# Mutating a minibinder against an HTH arsR-type domain

The target is an HTH arsR-type domain-containing protein from Saccharothrix, possibly a single domain of it.

Target sequence: MALSGAAASSVKVFAALGHPVRMAVVAHLLQVGPRAAVHLQQAAGLTSPGRLYHHLNVLLDSGVVERGFRGTYRLRPEPAAVRALIEAVAPIVGVPPVVDVGPVVDVAPVDR

Starting minibinder sequence: SEEEERPVFVAISAYKLEDGKLVKVESGFAEVKRKDAKKVASEYMEAIIEDYDLKGVPFKIKVSIFFLEDGKLKKEEVKETEINLLNQ

Co-folded model of the target and the binder:
């Protein structure tokens, strides 16, 4: 089994996604499609354009984002693949996905 | 003015000293209006220092400002910000 190609590429992708600003940019692009830098800045909650450009260049270098039409940015991978990656992390961190709680029925923290 | 609204490129290259060698941590660019170039460069540099945790390690960041004129890259004004390499 080759360790080299997929594992090395994965490190860059995980490093790029390992920041709250960059995750906010990616989530926004998943939701609305290609956007100009000013809209990504707003979506990420940044007051500083220069901070956004740092994060965009990290995402560009990783291949998660690519430059689109004049001044826009978009996801380079298929959006479904990006969604699948994000959803796959939940079991690894031990947090269930979004919990659909109906009425609480006998929630017992102690041993049963 | 029209010169202040002119699009320019703020290009950045950042390195840290690691085991006696300069290692690139980032390079990239931003396209901005000329009037905003210095502010964006400063903010971009600050973001790099923060994200790569460069406070307290030797690093170098070079910033250049370029514009296109008649299809050719022209250097507007070099704001070369070299922040101290700390030799140990």
């Amino acid at each position: 089994m080759a360790l080299s190609g997929a594992a090395a590429s994965s490190v860059k992708v995980f490093a790029a996604l390992g920041h709250p600003v960059r995750m906010a940019v990616v989530a926004h692009l998943l939701q609305v499609g290609p956007r100009a830098a000013v809209h990504l800045q707003q979506a990420a909650g940044l007051t500083s354009p220069g901070r956004l450009y740092h994060h965009l260049n990290v995402l560009l270098d990783s291949g998660v984002v690519e430059r689109g039409f004049r001044g826009t940015y978009r996801l380079r991978p298929e959006p479904a693949a990006v969604r699948a990656l994000i959803e796959a992390v939940a079991p690894i961190v031990g947090v269930p996905p979004v919990v659909d709680v109906g009425p609480v029925v006998d929630v017992a923290p102690v041993d049963r | 003015s029209e010169e202040e609204e002119r699009p320019v490129f703020v290009a950045i290259s950042a390195y840290k000293l690691e085991d006696g060698k300069l290692v690139k941590v980032e390079s990239g660019f931003a396209e901005v209006k000329r009037k905003d170039a210095k502010k964006v460069a400063s903010e971009y540099m600050e973001a790099i220092i923060e994200d790569y945790d460069l406070k307290g390690v030797p690093f170098k960041i070079k910033v250049s400002i370029f514009f296109l004129e008649d299809g050719k890259l022209k250097k507007e004004e070099v704001k070369e910000t070299e922040i101290n390499l700390l030799n140990q």

All structures and outcomes described here come from computation rather than measurement.

## Round 1: E26R

E26R likely makes the binder looser than the starting design. On the binder's second strand, E26 hydrogen bonds to target H54. Arginine still touches H54, reaches target V58 and forms a salt bridge with target D61, but it gives up the hydrogen bond, which appears to be worth more. The starting sequence remains the working design.

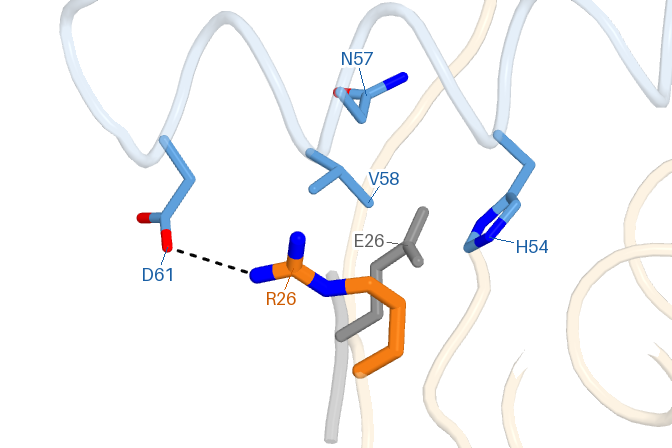
E26R beside target H54, N57, V58 and D61, with the old side chain gray, the new one orange and target residues blue. Only one of the repeated predictions is pictured each time, with dashes for its possible hydrogen bonds; only those that persist from model to model count as bonds in the text.

## Round 2: E43F

The E43F variant is predicted to bind far worse. E43, in the binder's first helix, hydrogen bonds to target S48 and the backbone of target G50, where a target helix begins. Exposed backbone amides at such sites generally suit a carboxylate. Phenylalanine cannot make these bonds, which may explain why the variant has no reliable placement on the target. E43 stays.

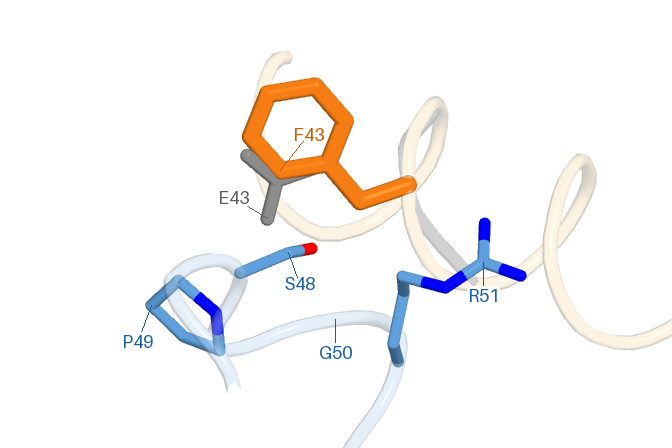
E43F, laid onto the earlier design's pose, near target S48, P49, G50 and R51.

## Round 3: Y44W

The predicted effect of Y44W on binding is favorable. In the binder's first helix, Y44 lies against target G50, Y53 and H54 and hydrogen bonds to target N57. Tryptophan drops that bond but covers this whole patch, and its broader ring probably fits better.

The binder's strand also changes partners. Backbone bonds from F29 to target N57 and from E31 to target Y53 disappear, while E26 and the S27 backbone now bond to N57, and the F29 backbone to target R67. Y44W enters the working design.

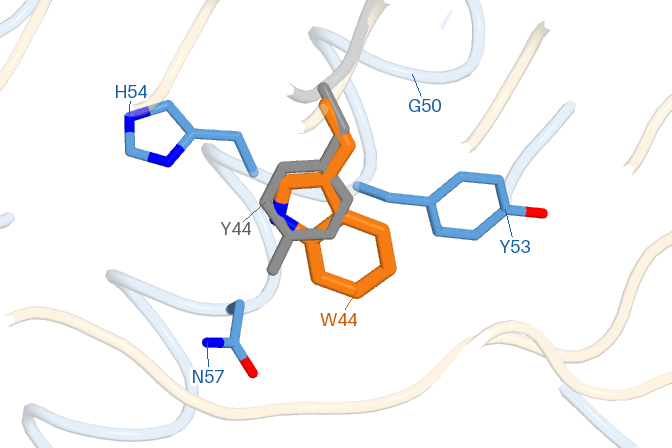
Y44W with target G50, Y53, H54 and N57.

## Round 4: E50R

Next to the working design, the E50R variant is expected to bind far worse. E50, in the binder's first helix, forms a salt bridge with target R51. Arginine puts a positive charge there, presumably turning attraction into repulsion. The mutation is discarded.

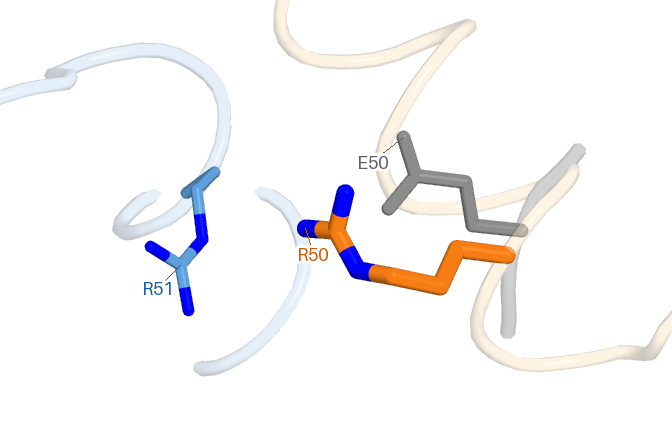
E50R beside target R51.

## Round 5: E26R and E50D

Together, E26R and E50D are predicted to loosen binding. Binder D50 preserves the salt bridge to target R51. Binder R26 again pairs with target D61, but forfeits hydrogen bonds to target H54 and N57. Round 1 makes E26R the likelier cause, although the shorter acid may contribute. Neither is kept.

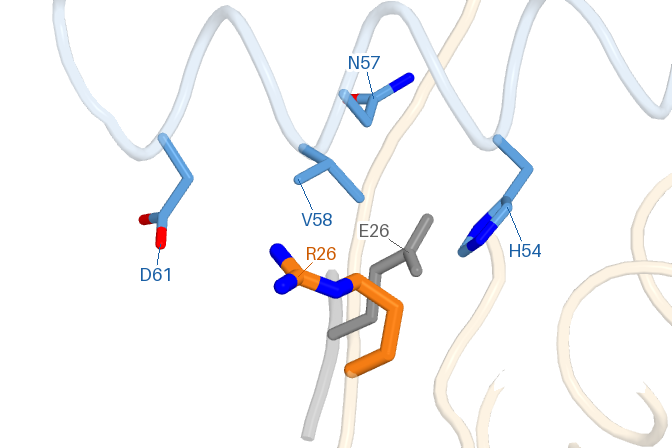
E26R among target H54, N57, V58 and D61.

## Round 6: K39L and E50I

With K39L and E50I, modelled binding is worse. K39, in the binder's first helix, only grazes target P49, and neither new side chain holds a lasting contact. Binder position 50 loses its salt bridge to target R51, and binder D51 loses its own to target R22. The missing charge pairs are the probable cause, and both mutations are dropped.

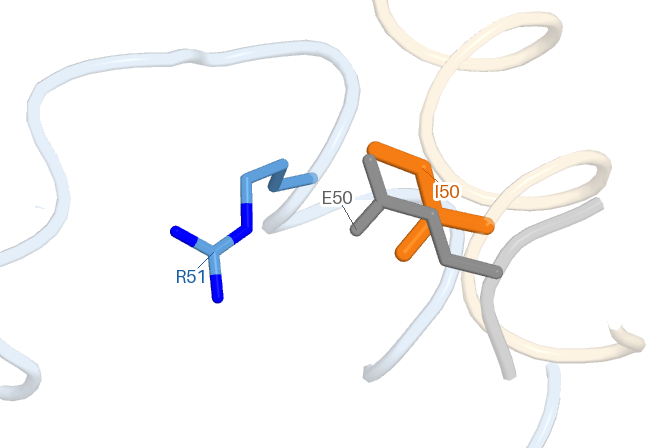
E50I beside target R51.

## Round 7: K39R and D51E

The computed effect of K39R with D51E is favorable. Binder R39 rests against target P49 and hydrogen bonds to the backbone of target T47, in a loop. Farther along the binder helix, E51 repeats the aspartate's salt bridge to target R22 and hydrogen bond to target H54. The gain could reflect arginine's new contacts or glutamate's longer reach. Both mutations join the working design.

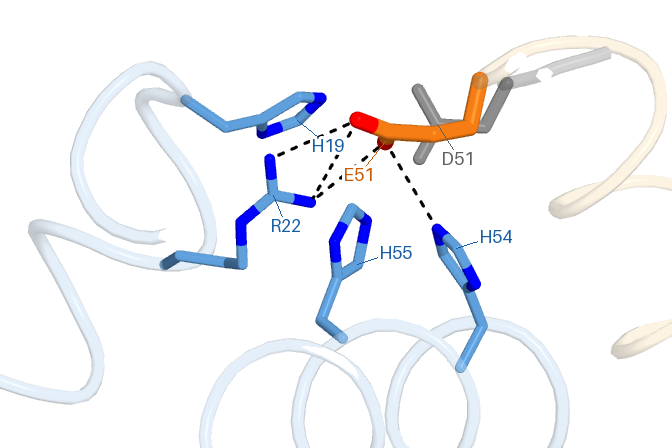
D51E with target H19, R22, H54 and H55.

## Round 8: F29R and E51D

Compared with the working design, the variant with F29R and E51D is predicted to bind worse. On the binder strand, R29 keeps the backbone bond to target R67, but the ring that lay against R67 is gone. Binder D51 makes the same kinds of contact as E51. Either the lost aromatic contact or the shorter acid could be responsible, and neither mutation is retained.

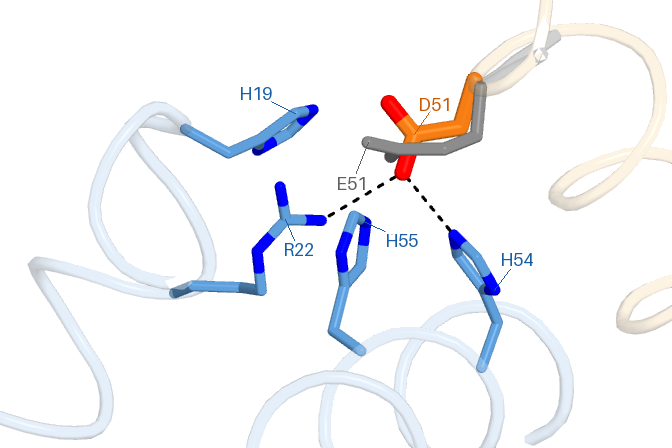
E51D with target H19, R22, H54 and H55.

## Round 9: E43S and E50Y

E43S with E50Y is expected to make a far looser binder. No dependable bound structure emerges, so the new contacts are unknown. Serine is probably too short to replace E43 at target S48 and G50, and tyrosine lacks the charge to pair with target R51. Both glutamates stay.

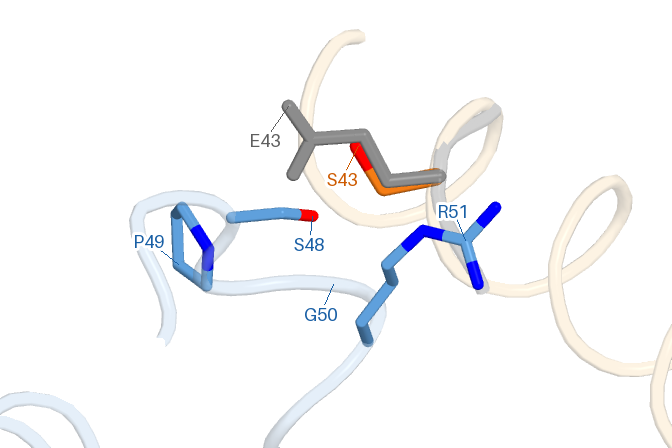
E43S, laid onto the earlier design's pose, near target S48, P49, G50 and R51.

## Round 10: R39K and V40I

The variant carrying R39K and V40I is predicted to bind about the same. In the binder helix, I40 touches target P49 and Y53 as valine does, while K39 loses the bond to target T47. This hints that D51E matters more than K39R in round 7, unless isoleucine offsets a loss here. The working design is unchanged.

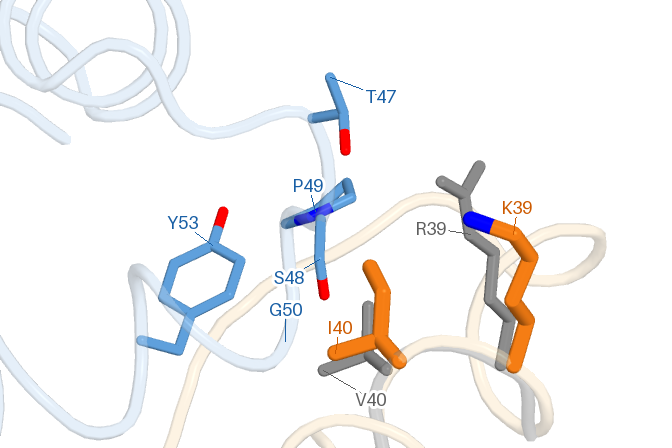
V40I and R39K near target T47, S48, P49, G50 and Y53.

## Round 11: G28Q and E51T

The predicted effect of G28Q with E51T is strongly unfavorable, and the variant cannot be placed on the target with confidence. G28, on the binder strand, just brushes target N57, so glutamine might crowd the interface. Threonine at binder position 51 cannot form the salt bridge to target R22. The causes cannot be separated, and both mutations are discarded.

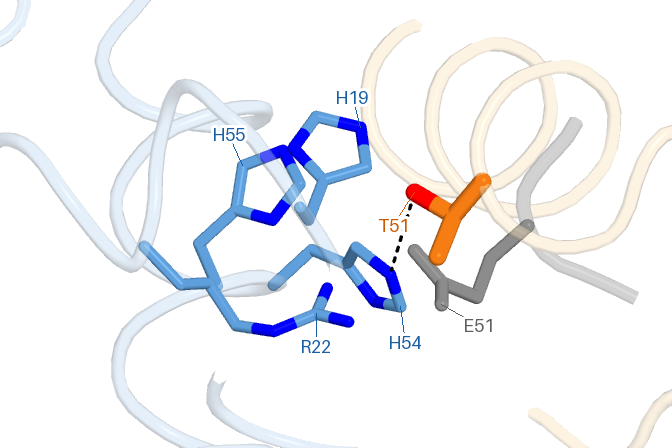
E51T with target H19, R22, H54 and H55.

## Round 12: V32T and E43P

Against the working design, the variant with V32T and E43P has far worse computed binding. On the binder strand, T32 loses valine's contact with target Y53. Binder P43 touches target S48 but makes none of glutamate's hydrogen bonds, and proline may distort the helix. The strand's backbone bonds to target N57 and R67 also vanish. Neither mutation is kept.

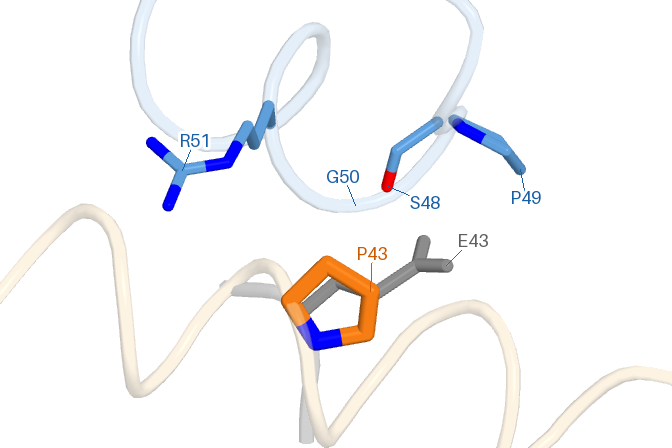
E43P near target S48, P49, G50 and R51.

## Round 13: S27G

S27G is predicted to make the binder neither tighter nor looser. This strand position bonds to target N57 through its backbone, as glycine also does, so the serine side chain seems dispensable. The working design retains S27.

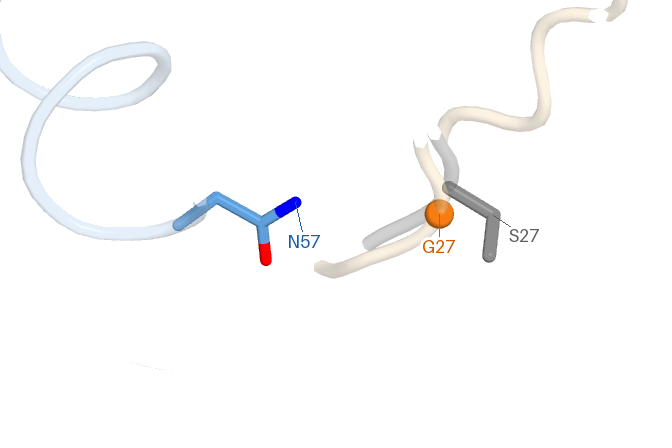
S27G beside target N57.

## Round 14: E26Q and F29Y

With E26Q and F29Y, modelled binding is about the same. Binder Q26 keeps the hydrogen bond to target H54, although positions 26 and 27 stop bonding to target N57. Binder Y29 preserves the ring contact with target R67 and adds a hydrogen bond to it. Both mutations may be harmless, or their effects may cancel. Neither is adopted.

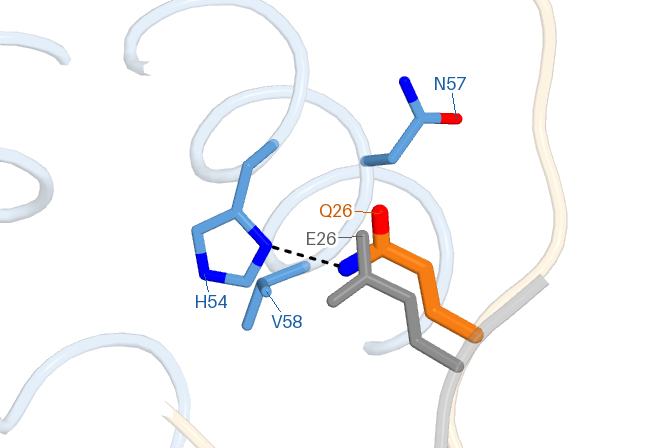
E26Q with target H54, N57 and V58.

## Round 15: E43Q

The expected effect of E43Q on binding is unfavorable. Glutamine reproduces glutamate's contacts with target S48 and G50, so those contacts do not explain the result. The negative charge may strengthen bonding at the start of the target helix. It may also help position binder R39, which here loses touch with target T47 and P49. E43 stays.

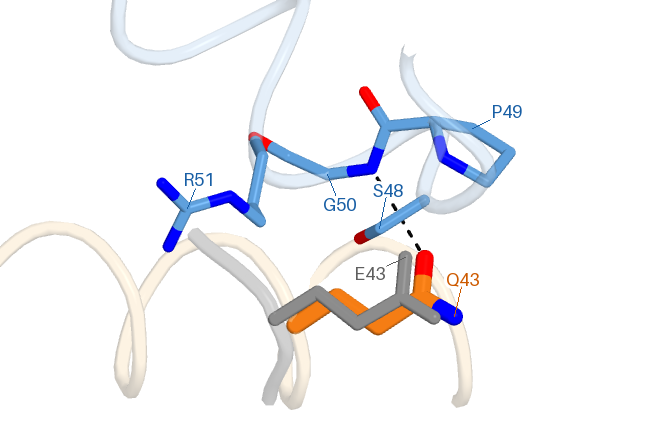
E43Q near target S48, P49, G50 and R51.

## Round 16: S27T and E43I

Next to the working design, the variant with S27T and E43I is predicted to bind far worse. Binder T27 keeps its backbone bond to target N57, whereas binder I43 merely touches target G50. Binder R39 also disengages, and binder E51 loses its hydrogen bond to target H54. Given the other results at position 43, E43I is the likelier cause. Both mutations are dropped.

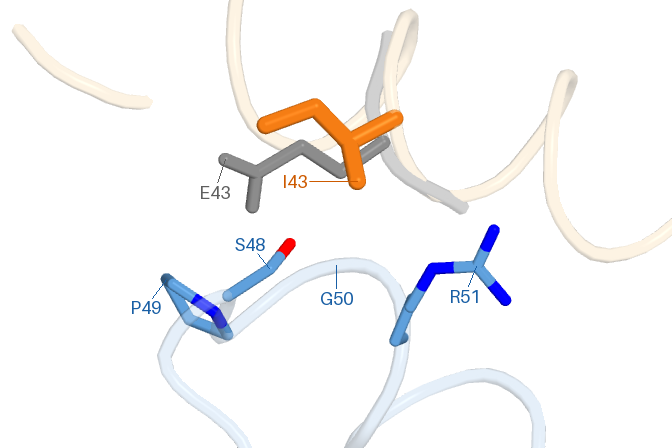
E43I near target S48, P49, G50 and R51.

## The design with K39R, Y44W and D51E

The best design overall is the working design from round 7. It is predicted to bind better than the start, with a confidently modelled interface.

Final sequence: SEEEERPVFVAISAYKLEDGKLVKVESGFAEVKRKDAKRVASEWMEAIIEEYDLKGVPFKIKVSIFFLEDGKLKKEEVKETEINLLNQ

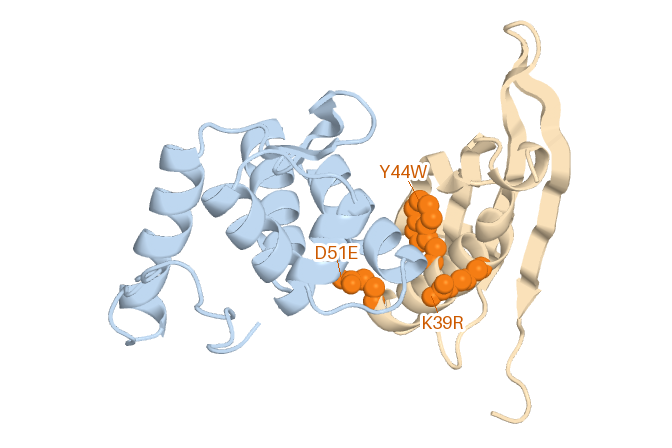
The whole final complex, with the target pale blue, the binder pale orange and the side chains from K39R, Y44W and D51E as orange spheres.

## What this target wants from a binder

The predictions favor a binder helix with a large aromatic side chain flanked by acids. W44, the only individually isolated improvement, covers target G50, Y53, H54 and N57. E43 bonds to target S48 and G50, and even glutamine falls short there. E50 pairs with target R51, and E51 with target R22. R39 and E51 help as a pair, with their separate shares unresolved.

Along the binder strand, the predictions are consistent with a hydrogen-bonding partner for target H54 at position 26 and an aromatic ring against target R67 at position 29, while position 27 works through its backbone. The binder's small nonpolar A30, V32, V40 and A47 complete the interface, though they are little tested.

The predictions argue against replacing E43, removing the negative charge at binder position 50 or 51, and placing arginine at position 26 or 50.